Tuning an antibody against a rhodanese-like protein

On this rhodanese-like protein from Haliscomenobacter, the antibody covers a surface made of a loop with two aromatic side chains and neighboring helices that mix hydrophobic residues with arginines. Both the structures and the binding effects described here come from computation, and none has been measured.

The target sequence, possibly one domain of a larger protein: MNLDACEINRWELLRRQLNNLDQQHFQKLQHELPDAVVLDVRTLAEFEAEHLPAAIHMDYFGADLIEKMDALDKSKTYLVYCRSGRRSVRVCVLMRNSGFEKIYNLDGGMKMWV

The starting antibody Fv: VH: EVQLVESGGGLVQPGGSLRLSCAASGFTSSIHVMSWVRQAPGKGLEWVSVILLGGITFYADSVKGRFTISRHNSKNTLYLQMNSLRAEDTAVYYCARENVFFDVWGQGTTVTVSS VL: DIVMTQSPSFLSASVGDRVTITCRASQGFDDELAWYQQKPGKAPKLLIYAASKLQSGVPSRFSGSGSGTEFTLTISSLQPEDFATYYCQQLDDFFNYTFGQGTKLEIK

Predicted complex (target, then binder):
């Protein structure tokens, strides 16, 4: 039985499968897990202008994105963010499909950060 | 020296099957996102299918259920199994490496679906 | 699907001209857009990524701009080797990429 022909676009379908956190829970998890790695997947310009404390830069558009991701310690917890939460969804999906298990996305990105 | 070389194209009847290969060299394709993109004669580019690092795949609606992307990691080779071929599948088929954007392309292999 | 519409579909220009090609998206997104050049009988070549960033080895006369629903590719001074077909591509709808229909650029 088909209830309707409208489908969620692929980005939203994939996003819903991730561990999405608001700012409060993202900050809480960062504080509770001192070995957690904060990944900033924004452009270098965005990162240099401002970024979360101790964040590691891994530019979503960088030519070395996959190489950098493959070099990460897959046993660690990753807290991933970008400006609006769109680029970070793709990075989280790629990481999960590469065998990373503890991955969290900042829902809404830095735009929602107060 | 990064290179992609497609093969396996040819003439096939409607309803037939064909398997394309894409041999990669100069990089390890199993840790990259790899896609097939096609171009019908005199027409534009159309993304067909992608395979991710962990083996997860996605397809364009026009080929879903008929085409299967896969790869053989030890051979560093990407495949596209095309079943139930239709005239509108006639195209040059390119394999491409996606580093967010398609930065490396093969020269293509031609598939003609005609009775 | 995000529909990408290029204009014009066909463009005739002279060497030395400034050329602008426009790509419009049916849904807005940030900068998940690429431009490709394709010469007859050849595979496409990436020119611009992230809407405005020049790919390595691409001449500086090529530039890209735009965001949201409208993006442009500009060639500041057209050279003989620039006669080709140009395609835009969105990569915002994750693993459901779409290309514009192409803009064929010919010598006048």
């Amino acid at each position: 039985m088909n209830l309707d022909a409208c489908e969620i676009n692929r980005w939203e379908l994939l996003r819903r499968q991730l561990n999405n956190l608001d700012q409060q829970h993202f900050q809480k998890l960062q504080h509770e897990l001192p070995d957690a790695v904060v990944l900033d997947v924004r452009t270098l310009a965005e990162f240099e202008a401002e970024h979360l404390p101790a964040a590691i830069h891994m530019d979503y558009f960088g030519a070395d994105l996959i190489e950098k991701m493959d070099a990460l310690d897959k046993s660690k917890t990753y807290l991933v963010y970008c400006r609006s939460g769109r680029r970070s969804v793709r990075v989280c999906v790629l990481m999960r499909n590469s065998g990373f298990e503890k991955i969290y996305n900042l829902d809404g990105g830095m735009k929602m950060w107060v | 020296e990064v290179q992609l070389v497609e093969s396996g194209g040819g003439l096939v009847q409607p309803g037939g099957s064909l398997r394309l290969s894409c041999a990669a060299s100069g990089f390890t394709s199993s840790i990259h996102v790899m896609s097939w993109v096609r171009q019908a004669p005199g027409k534009g580019l159309e993304w067909v299918s992608v395979i991710l690092l962990g083996g997860i795949t996605f397809y364009a609606d026009s080929v879903k259920g008929r085409f299967t992307i896969s790869r053989h990691n030890s051979k560093n080779t990407l495949y596209l199994q095309m079943n139930s071929l239709r005239a509108e599948d006639t195209a040059v088929y390119y394999c491409a490496r996606e580093n967010v954007f398609f930065d490396v392309w093969g020269q293509g292999t031609t598939v003609t679906v005609s009775s | 699907d995000i529909v990408m519409t290029q204009s014009p579909s066909f463009l005739s220009a002279s060497v030395g001209d400034r050329v602008t090609i426009t790509c419009r998206a049916s849904q807005g997104f940030d900068d998940e857009l690429a431009w490709y050049q394709q010469k007859p009988g050849k595979a496409p070549k990436l020119l611009i990524y992230a809407a405005s960033k020049l790919q390595s080895g691409v001449p500086s006369r090529f530039s890209g701009s735009g965001s949201g629903t409208e993006f442009t590719l500009t060639i500041s001074s057209l050279q003989p080797e620039d006669f080709a077909t140009y395609y835009c591509q969105q990569l915002d709808d994750f693993f459901n990429y779409t290309f514009g229909q192409g803009t064929k650029l010919e010598i006048k």

Antibody residues are marked HC or LC for heavy or light chain and numbered sequentially along each chain. Residues without a prefix belong to the target. Each trial mutates the parent, meaning the best design so far, and is compared with it.

Trial 1 makes HC I31L in CDR-H1, where the isoleucine grazes I66 and D70. Computed binding goes down, and the parent stays. Leucine keeps only a faint touch on I66. Moving the side chain's branch may spoil a local fit, though such weak contacts explain little.

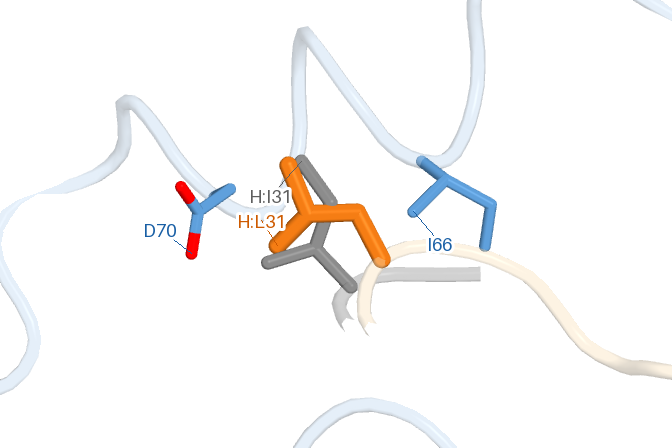
HC I31L beside I66 and D70, with the old side chain in gray, the new one in orange and target residues in blue. In every panel, a dashed line is a polar contact in that particular model; a bond that most other predictions lack is treated as absent in the text.

Trial 2 tries LC D31I in CDR-L1, replacing an aspartate that only brushes F61. This is predicted to boost binding, and the variant becomes the parent. Isoleucine packs against F61, and a hydrophobic side chain plausibly suits that ring better than a charge does. Elsewhere, HC L52 gains packing on N97, while LC Y49 loses its packing on F61.

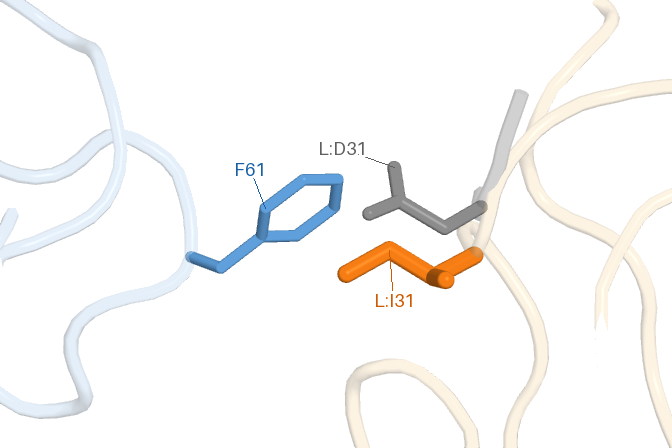
LC D31I next to F61.

Trial 3 combines HC I31D/N99S with LC E32P/F94L. In the parent, HC I31 grazes I66 and D70, and HC N99 hydrogen-bonds to the A63 backbone. LC E32 packs on F61 and forms a salt bridge with R90, while LC F94, in CDR-L3, lies against L14, R90, V93 and L94. Computed binding drops sharply. The complex has no reliable predicted arrangement, so the loss cannot be traced to any one mutation.

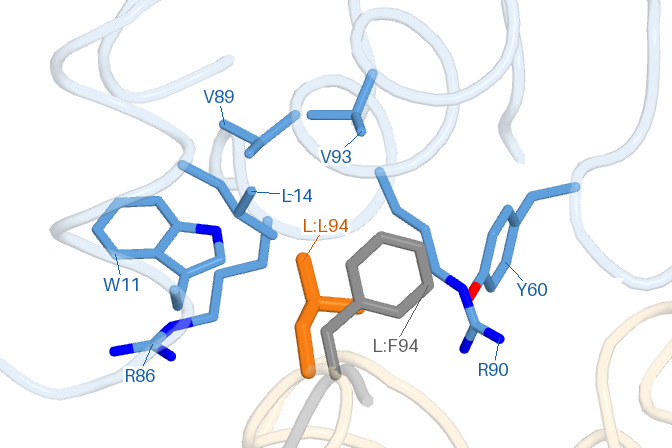
LC F94L among W11, L14, Y60, R86, R90 and V93.

Trial 4 makes HC I56N and LC E32D/D92Y. HC I56 rests on N97, LC E32 contacts F61 and R90, and LC D92 forms salt bridges and backbone hydrogen bonds with R86 and R90. The set is predicted to diminish binding. HC N56 hydrogen-bonds to N97, LC D32 turns its salt bridge to R86, and LC Y92 packs on R86. Both light-chain positions let go of R90, which may be the cost, although HC E98 picks up a salt bridge there.

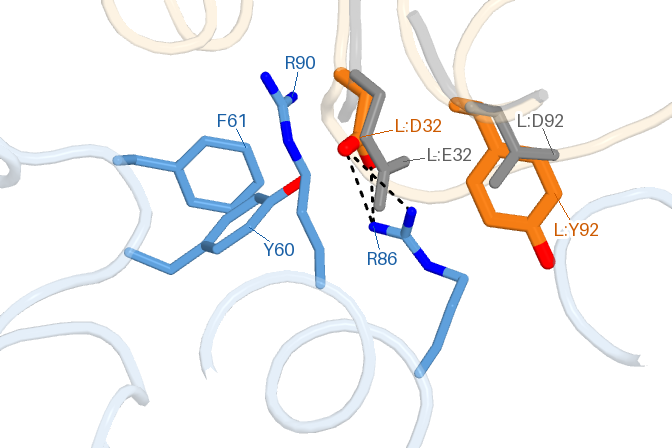
LC E32D/D92Y with Y60, F61, R86 and R90.

Trial 5 brings HC L53I/F58P and LC Y49R/F94M. In CDR-H2, HC L53 packs on M69 and S98, and HC F58 on R10 and L14. LC Y49 skims F61, and LC F94 covers the patch around L14 and V93. Computed binding falls a long way. LC R49 reaches the F61 backbone, but HC I53 makes only glancing contacts, HC P58 has no lasting ones, and LC M94 misses V93. Removing two rings from around L14 is a plausible cause.

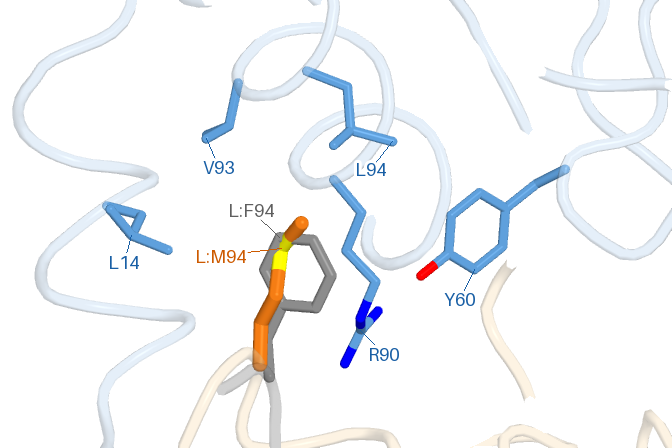
LC F94M with L14, Y60, R90, V93 and L94.

Trial 6 changes a single residue, LC F94H, at the ring that touches L14, R90, V93 and L94. It is predicted to diminish binding severely, and no dependable binding arrangement emerges. Histidine is flat and aromatic too, but smaller and more polar. The patch probably needs phenylalanine's broad nonpolar face.

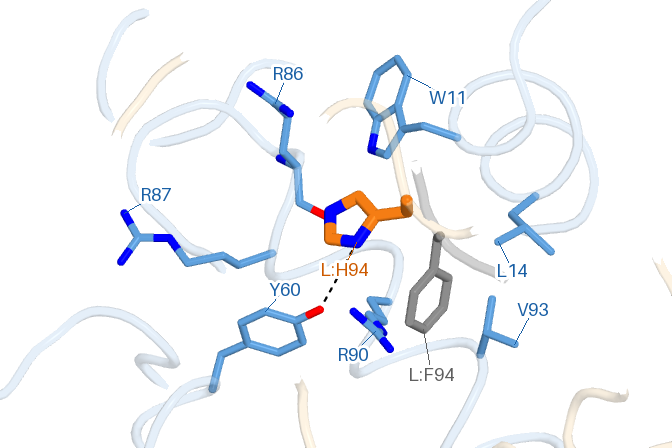
LC F94H surrounded by W11, L14, Y60, R86, R90 and V93.

Trial 7 rewrites CDR-H2 with HC L52E/G54Q/I56F/F58W. HC L52 and HC I56 pack on N97, HC G54 makes a backbone-to-backbone hydrogen bond with it, and HC F58 covers R10 and L14. Computed binding goes down steeply. The antibody shifts: HC E52 pairs with R10 and R90, HC F56 moves to Q17, and HC W58 lies on R10 and L13. HC Q54 packs on N97 without the backbone bond. The new salt bridges apparently cannot make up for the disturbed fit.

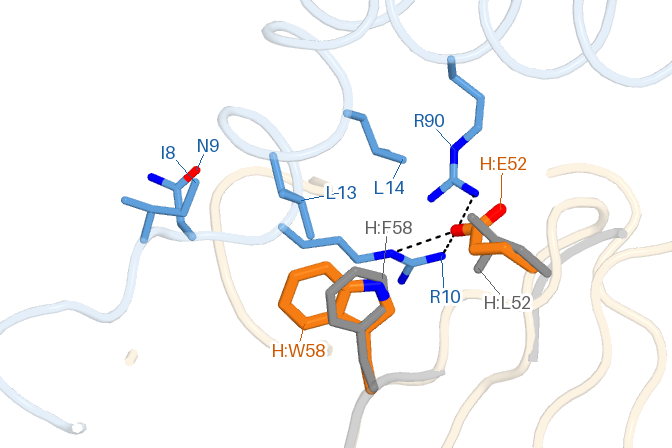
HC L52E/F58W near N9, R10, L13, L14 and R90, with the old binder laid onto the new pose.

Trial 8 makes HC L53T/G54W/I56P in the same loop, where HC L53 touches M69 and S98 and the other two residues hold N97. The predicted result is a large loss of binding. HC W54 spreads over M69, L94, N97 and S98, and HC T53 meets I66, but HC P56 has no steady contact and the antibody shifts again. This turn may need its small, flexible glycine, though the mutation is not tested alone.

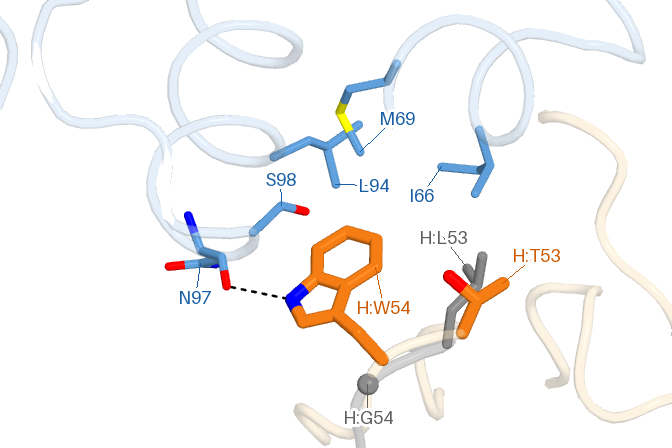
HC L53T/G54W with I66, M69, L94, N97 and S98, with the old binder laid onto the new pose.

Trial 9 returns to HC I31L, now on the parent carrying LC D31I. The isoleucine still only grazes I66 and D70. Computed binding goes far down, and the antibody cannot be placed with confidence. The direction agrees with trial 1, but these light contacts do not account for so large an effect.

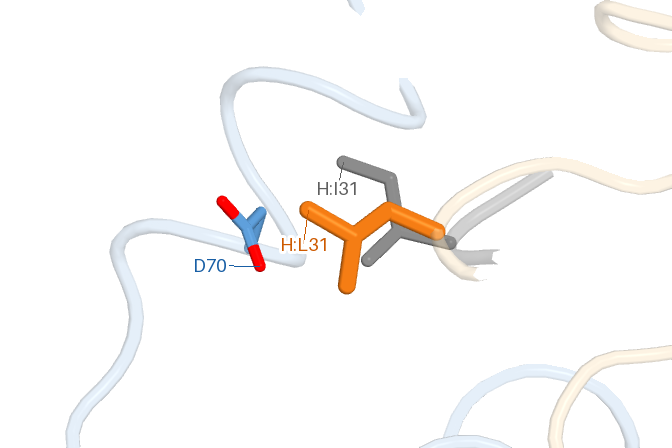
HC I31L near D70, with the variant laid onto the earlier design's pose.

Trial 10 tries HC L53G/G55S/F58Y. HC L53 packs on M69 and S98, HC G55 has no regular partner, and HC F58 touches R10 and L14. Computed binding goes up, and all three mutations pass into the new parent. HC G53 just brushes N97, HC S55 stays off the target, and HC Y58 keeps a ring against R10. The contacts do not explain the gain, which might come from a more comfortable loop shape.

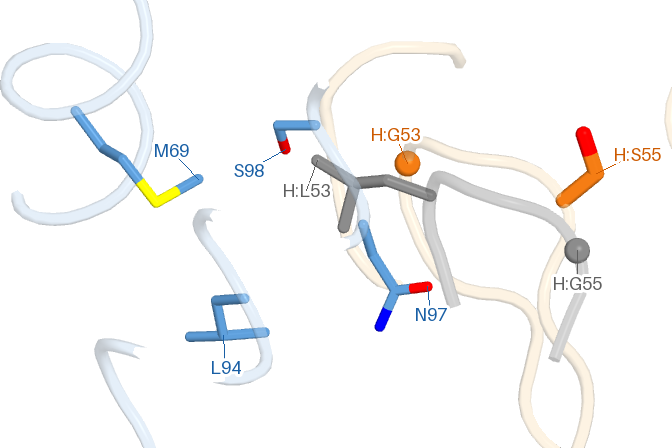
HC L53G/G55S near M69, L94, N97 and S98.

Trial 11 makes LC L91H/D93E/F94L in CDR-L3. LC L91 skims R90, LC D93 hydrogen-bonds to the R10 backbone, and LC F94 sits on its usual patch. Together they are predicted to diminish binding. LC H91 gains packing and a hydrogen bond with Y60, but LC E93 loses the bond to R10 and LC L94 reaches only L14 and R90. Reduced coverage of V93 and L94 may contribute.

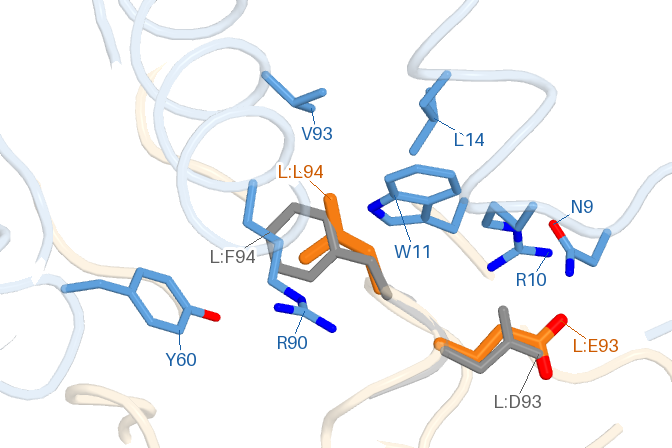
LC D93E/F94L with N9, R10, L14, R90 and V93.

Trial 12 joins HC Y58E to LC D30T/E32S/K53I. HC Y58 packs on R10, LC D30 pairs with R83, LC E32 contacts F61 and pairs with R90, and LC K53 has no steady partner. Computed binding plunges. HC E58 forms a salt bridge with R10, but LC T30 and LC I53 make no lasting contact and LC S32 hardly reaches F61 or R90. One new charge pair seems a poor trade for two old ones and the ring packing.

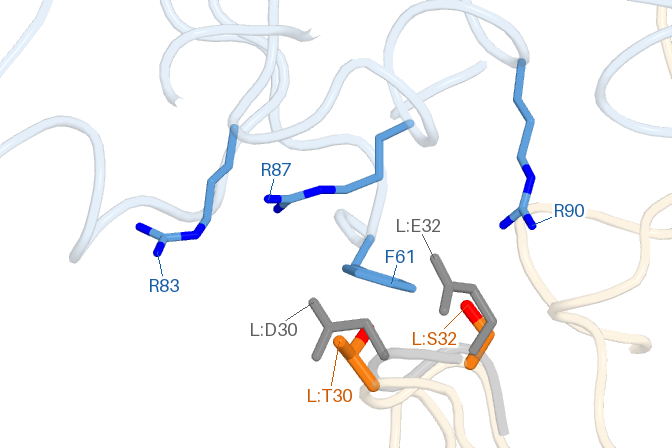
LC D30T/E32S with F61, R83, R87 and R90.

Trial 13 combines HC I56D/E98W with LC E32D/D92Y. HC I56 packs on N97, while HC E98, in CDR-H3, has no steady contact in this parent. LC E32 touches F61 and pairs with R90, and LC D92 pairs with R86 and R90. The combination is predicted to boost binding and becomes the parent.

HC D56 hydrogen-bonds to N97, HC W98 packs on L94, and HC N99 gains contacts with I66 and E67, although LC D30 loses R83. LC D32 keeps the R90 salt bridge, and LC Y92 packs on and hydrogen-bonds to R86 while its backbone holds R90. The same light-chain pair was part of a loss in trial 4, so the gain may depend on the accompanying heavy-chain residues and on keeping hold of R90.

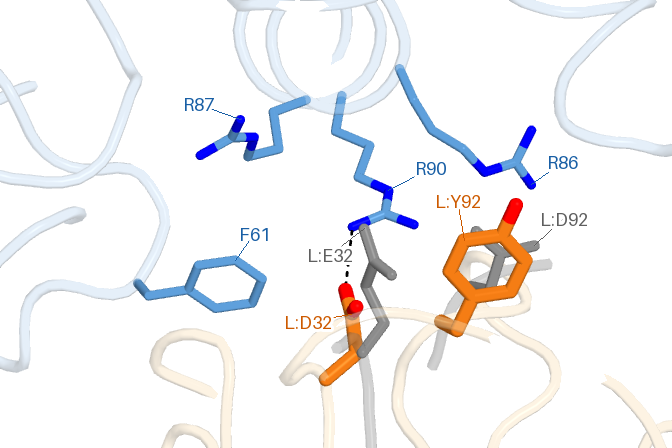
LC E32D/D92Y with F61, R86, R87 and R90.

Trial 14 makes HC I31L/M34F and LC F94H. HC I31 now packs on D70, HC M34 is off the target, and LC F94 touches L14, R90 and V93 while its backbone bonds to R10. Computed binding goes down. HC L31 adds contacts with M69 and S98, and HC F34 makes none. LC H94 loses V93 and the R10 bond, and HC N99 comes away from I66. Earlier single mutations make both HC I31L and LC F94H suspects.

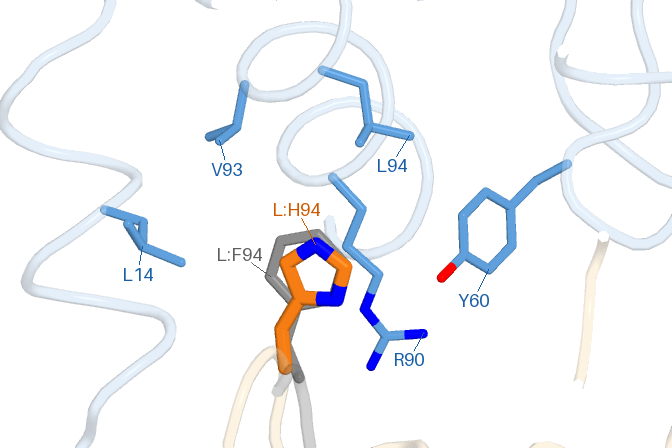
LC F94H with L14, Y60, R90, V93 and L94.

Trial 15 tries HC I31L/W98E and LC D93E. HC I31 rests on D70, HC W98 rests on L94, and LC D93 has no regular contact. These mutations are predicted to diminish binding. HC L31 stays on D70, LC E93 finds no partner, and HC E98 trades L94 packing for a salt bridge with R90. HC N99 loses I66 and E67, hinting that the tryptophan helps position CDR-H3, though HC I31L could also explain the decline.

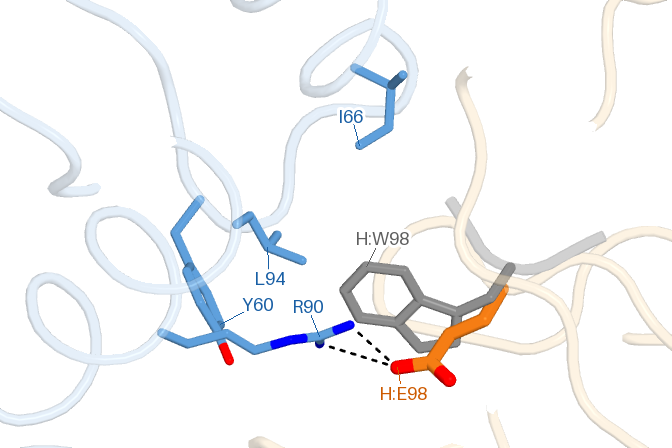
HC W98E among Y60, I66, R90 and L94.

Trial 16 makes HC I31L/H32N and LC F94H. HC I31 packs on D70, HC H32 on I66, and LC F94 on L14, R90 and V93. Computed binding drops heavily. HC L31 moves to I66 and M69, HC N32 loses steady contact, and LC H94 again misses V93. New salt bridges from HC D56 to R96 and LC K53 to D59 seem unable to offset the lost packing.

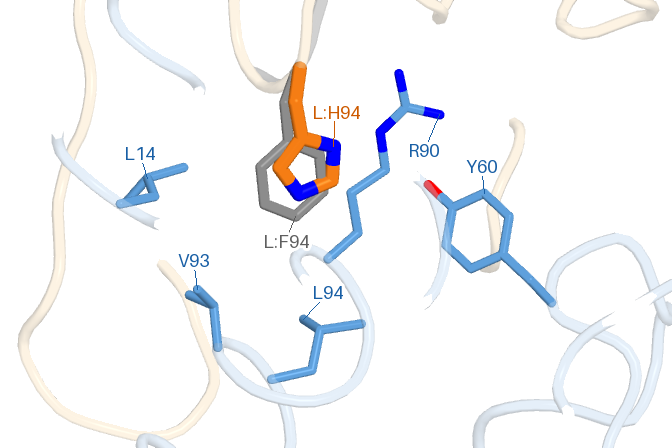
LC F94H beside L14, Y60, R90, V93 and L94.

The best design overall comes from trial 13 and carries HC L53G/G55S/I56D/F58Y/E98W and LC D31I/E32D/D92Y. Its interface is modelled with confidence, and it is predicted to bind far better than the start.

Its sequence: VH: EVQLVESGGGLVQPGGSLRLSCAASGFTSSIHVMSWVRQAPGKGLEWVSVILGGSDTYYADSVKGRFTISRHNSKNTLYLQMNSLRAEDTAVYYCARWNVFFDVWGQGTTVTVSS VL: DIVMTQSPSFLSASVGDRVTITCRASQGFDIDLAWYQQKPGKAPKLLIYAASKLQSGVPSRFSGSGSGTEFTLTISSLQPEDFATYYCQQLYDFFNYTFGQGTKLEIK

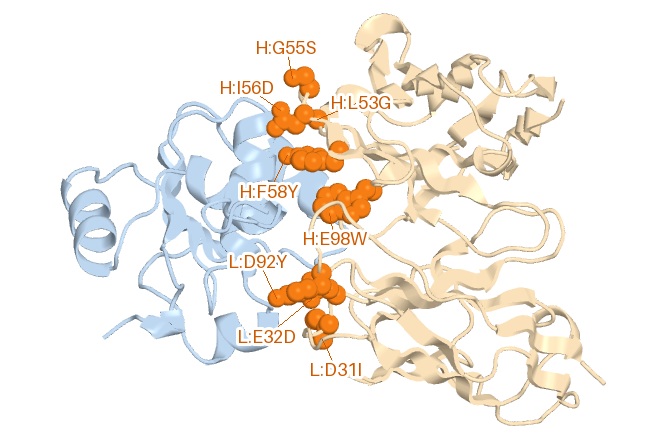
The whole final complex, with the target in pale blue, the binder in pale orange and side chains that differ from the start as orange spheres.

The predictions favor nonpolar cover for this target's hydrophobic patches. The clearest cases, each tested alone, are phenylalanine at LC 94 against L14, R90 and V93, and isoleucine at LC 31 against F61, which HC V100 and HC F101 also contact. With less certainty, they favor tryptophan at HC 98 on L94, an acid at LC 32 paired with R90, and tyrosines at HC 58 and LC 92 lying against R10 and R86. The best design also holds N97 with HC G54 and HC D56, and the stretch from A63 to E67 with HC H32 and HC N99.

The predictions argue against leucine at HC 31, smaller or more polar replacements for LC F94, and loading CDR-H2 with bulky residues or prolines. They also caution against giving up packing for charge pairs: the arginines invite salt bridges, yet several variants that gain one are predicted to bind less well.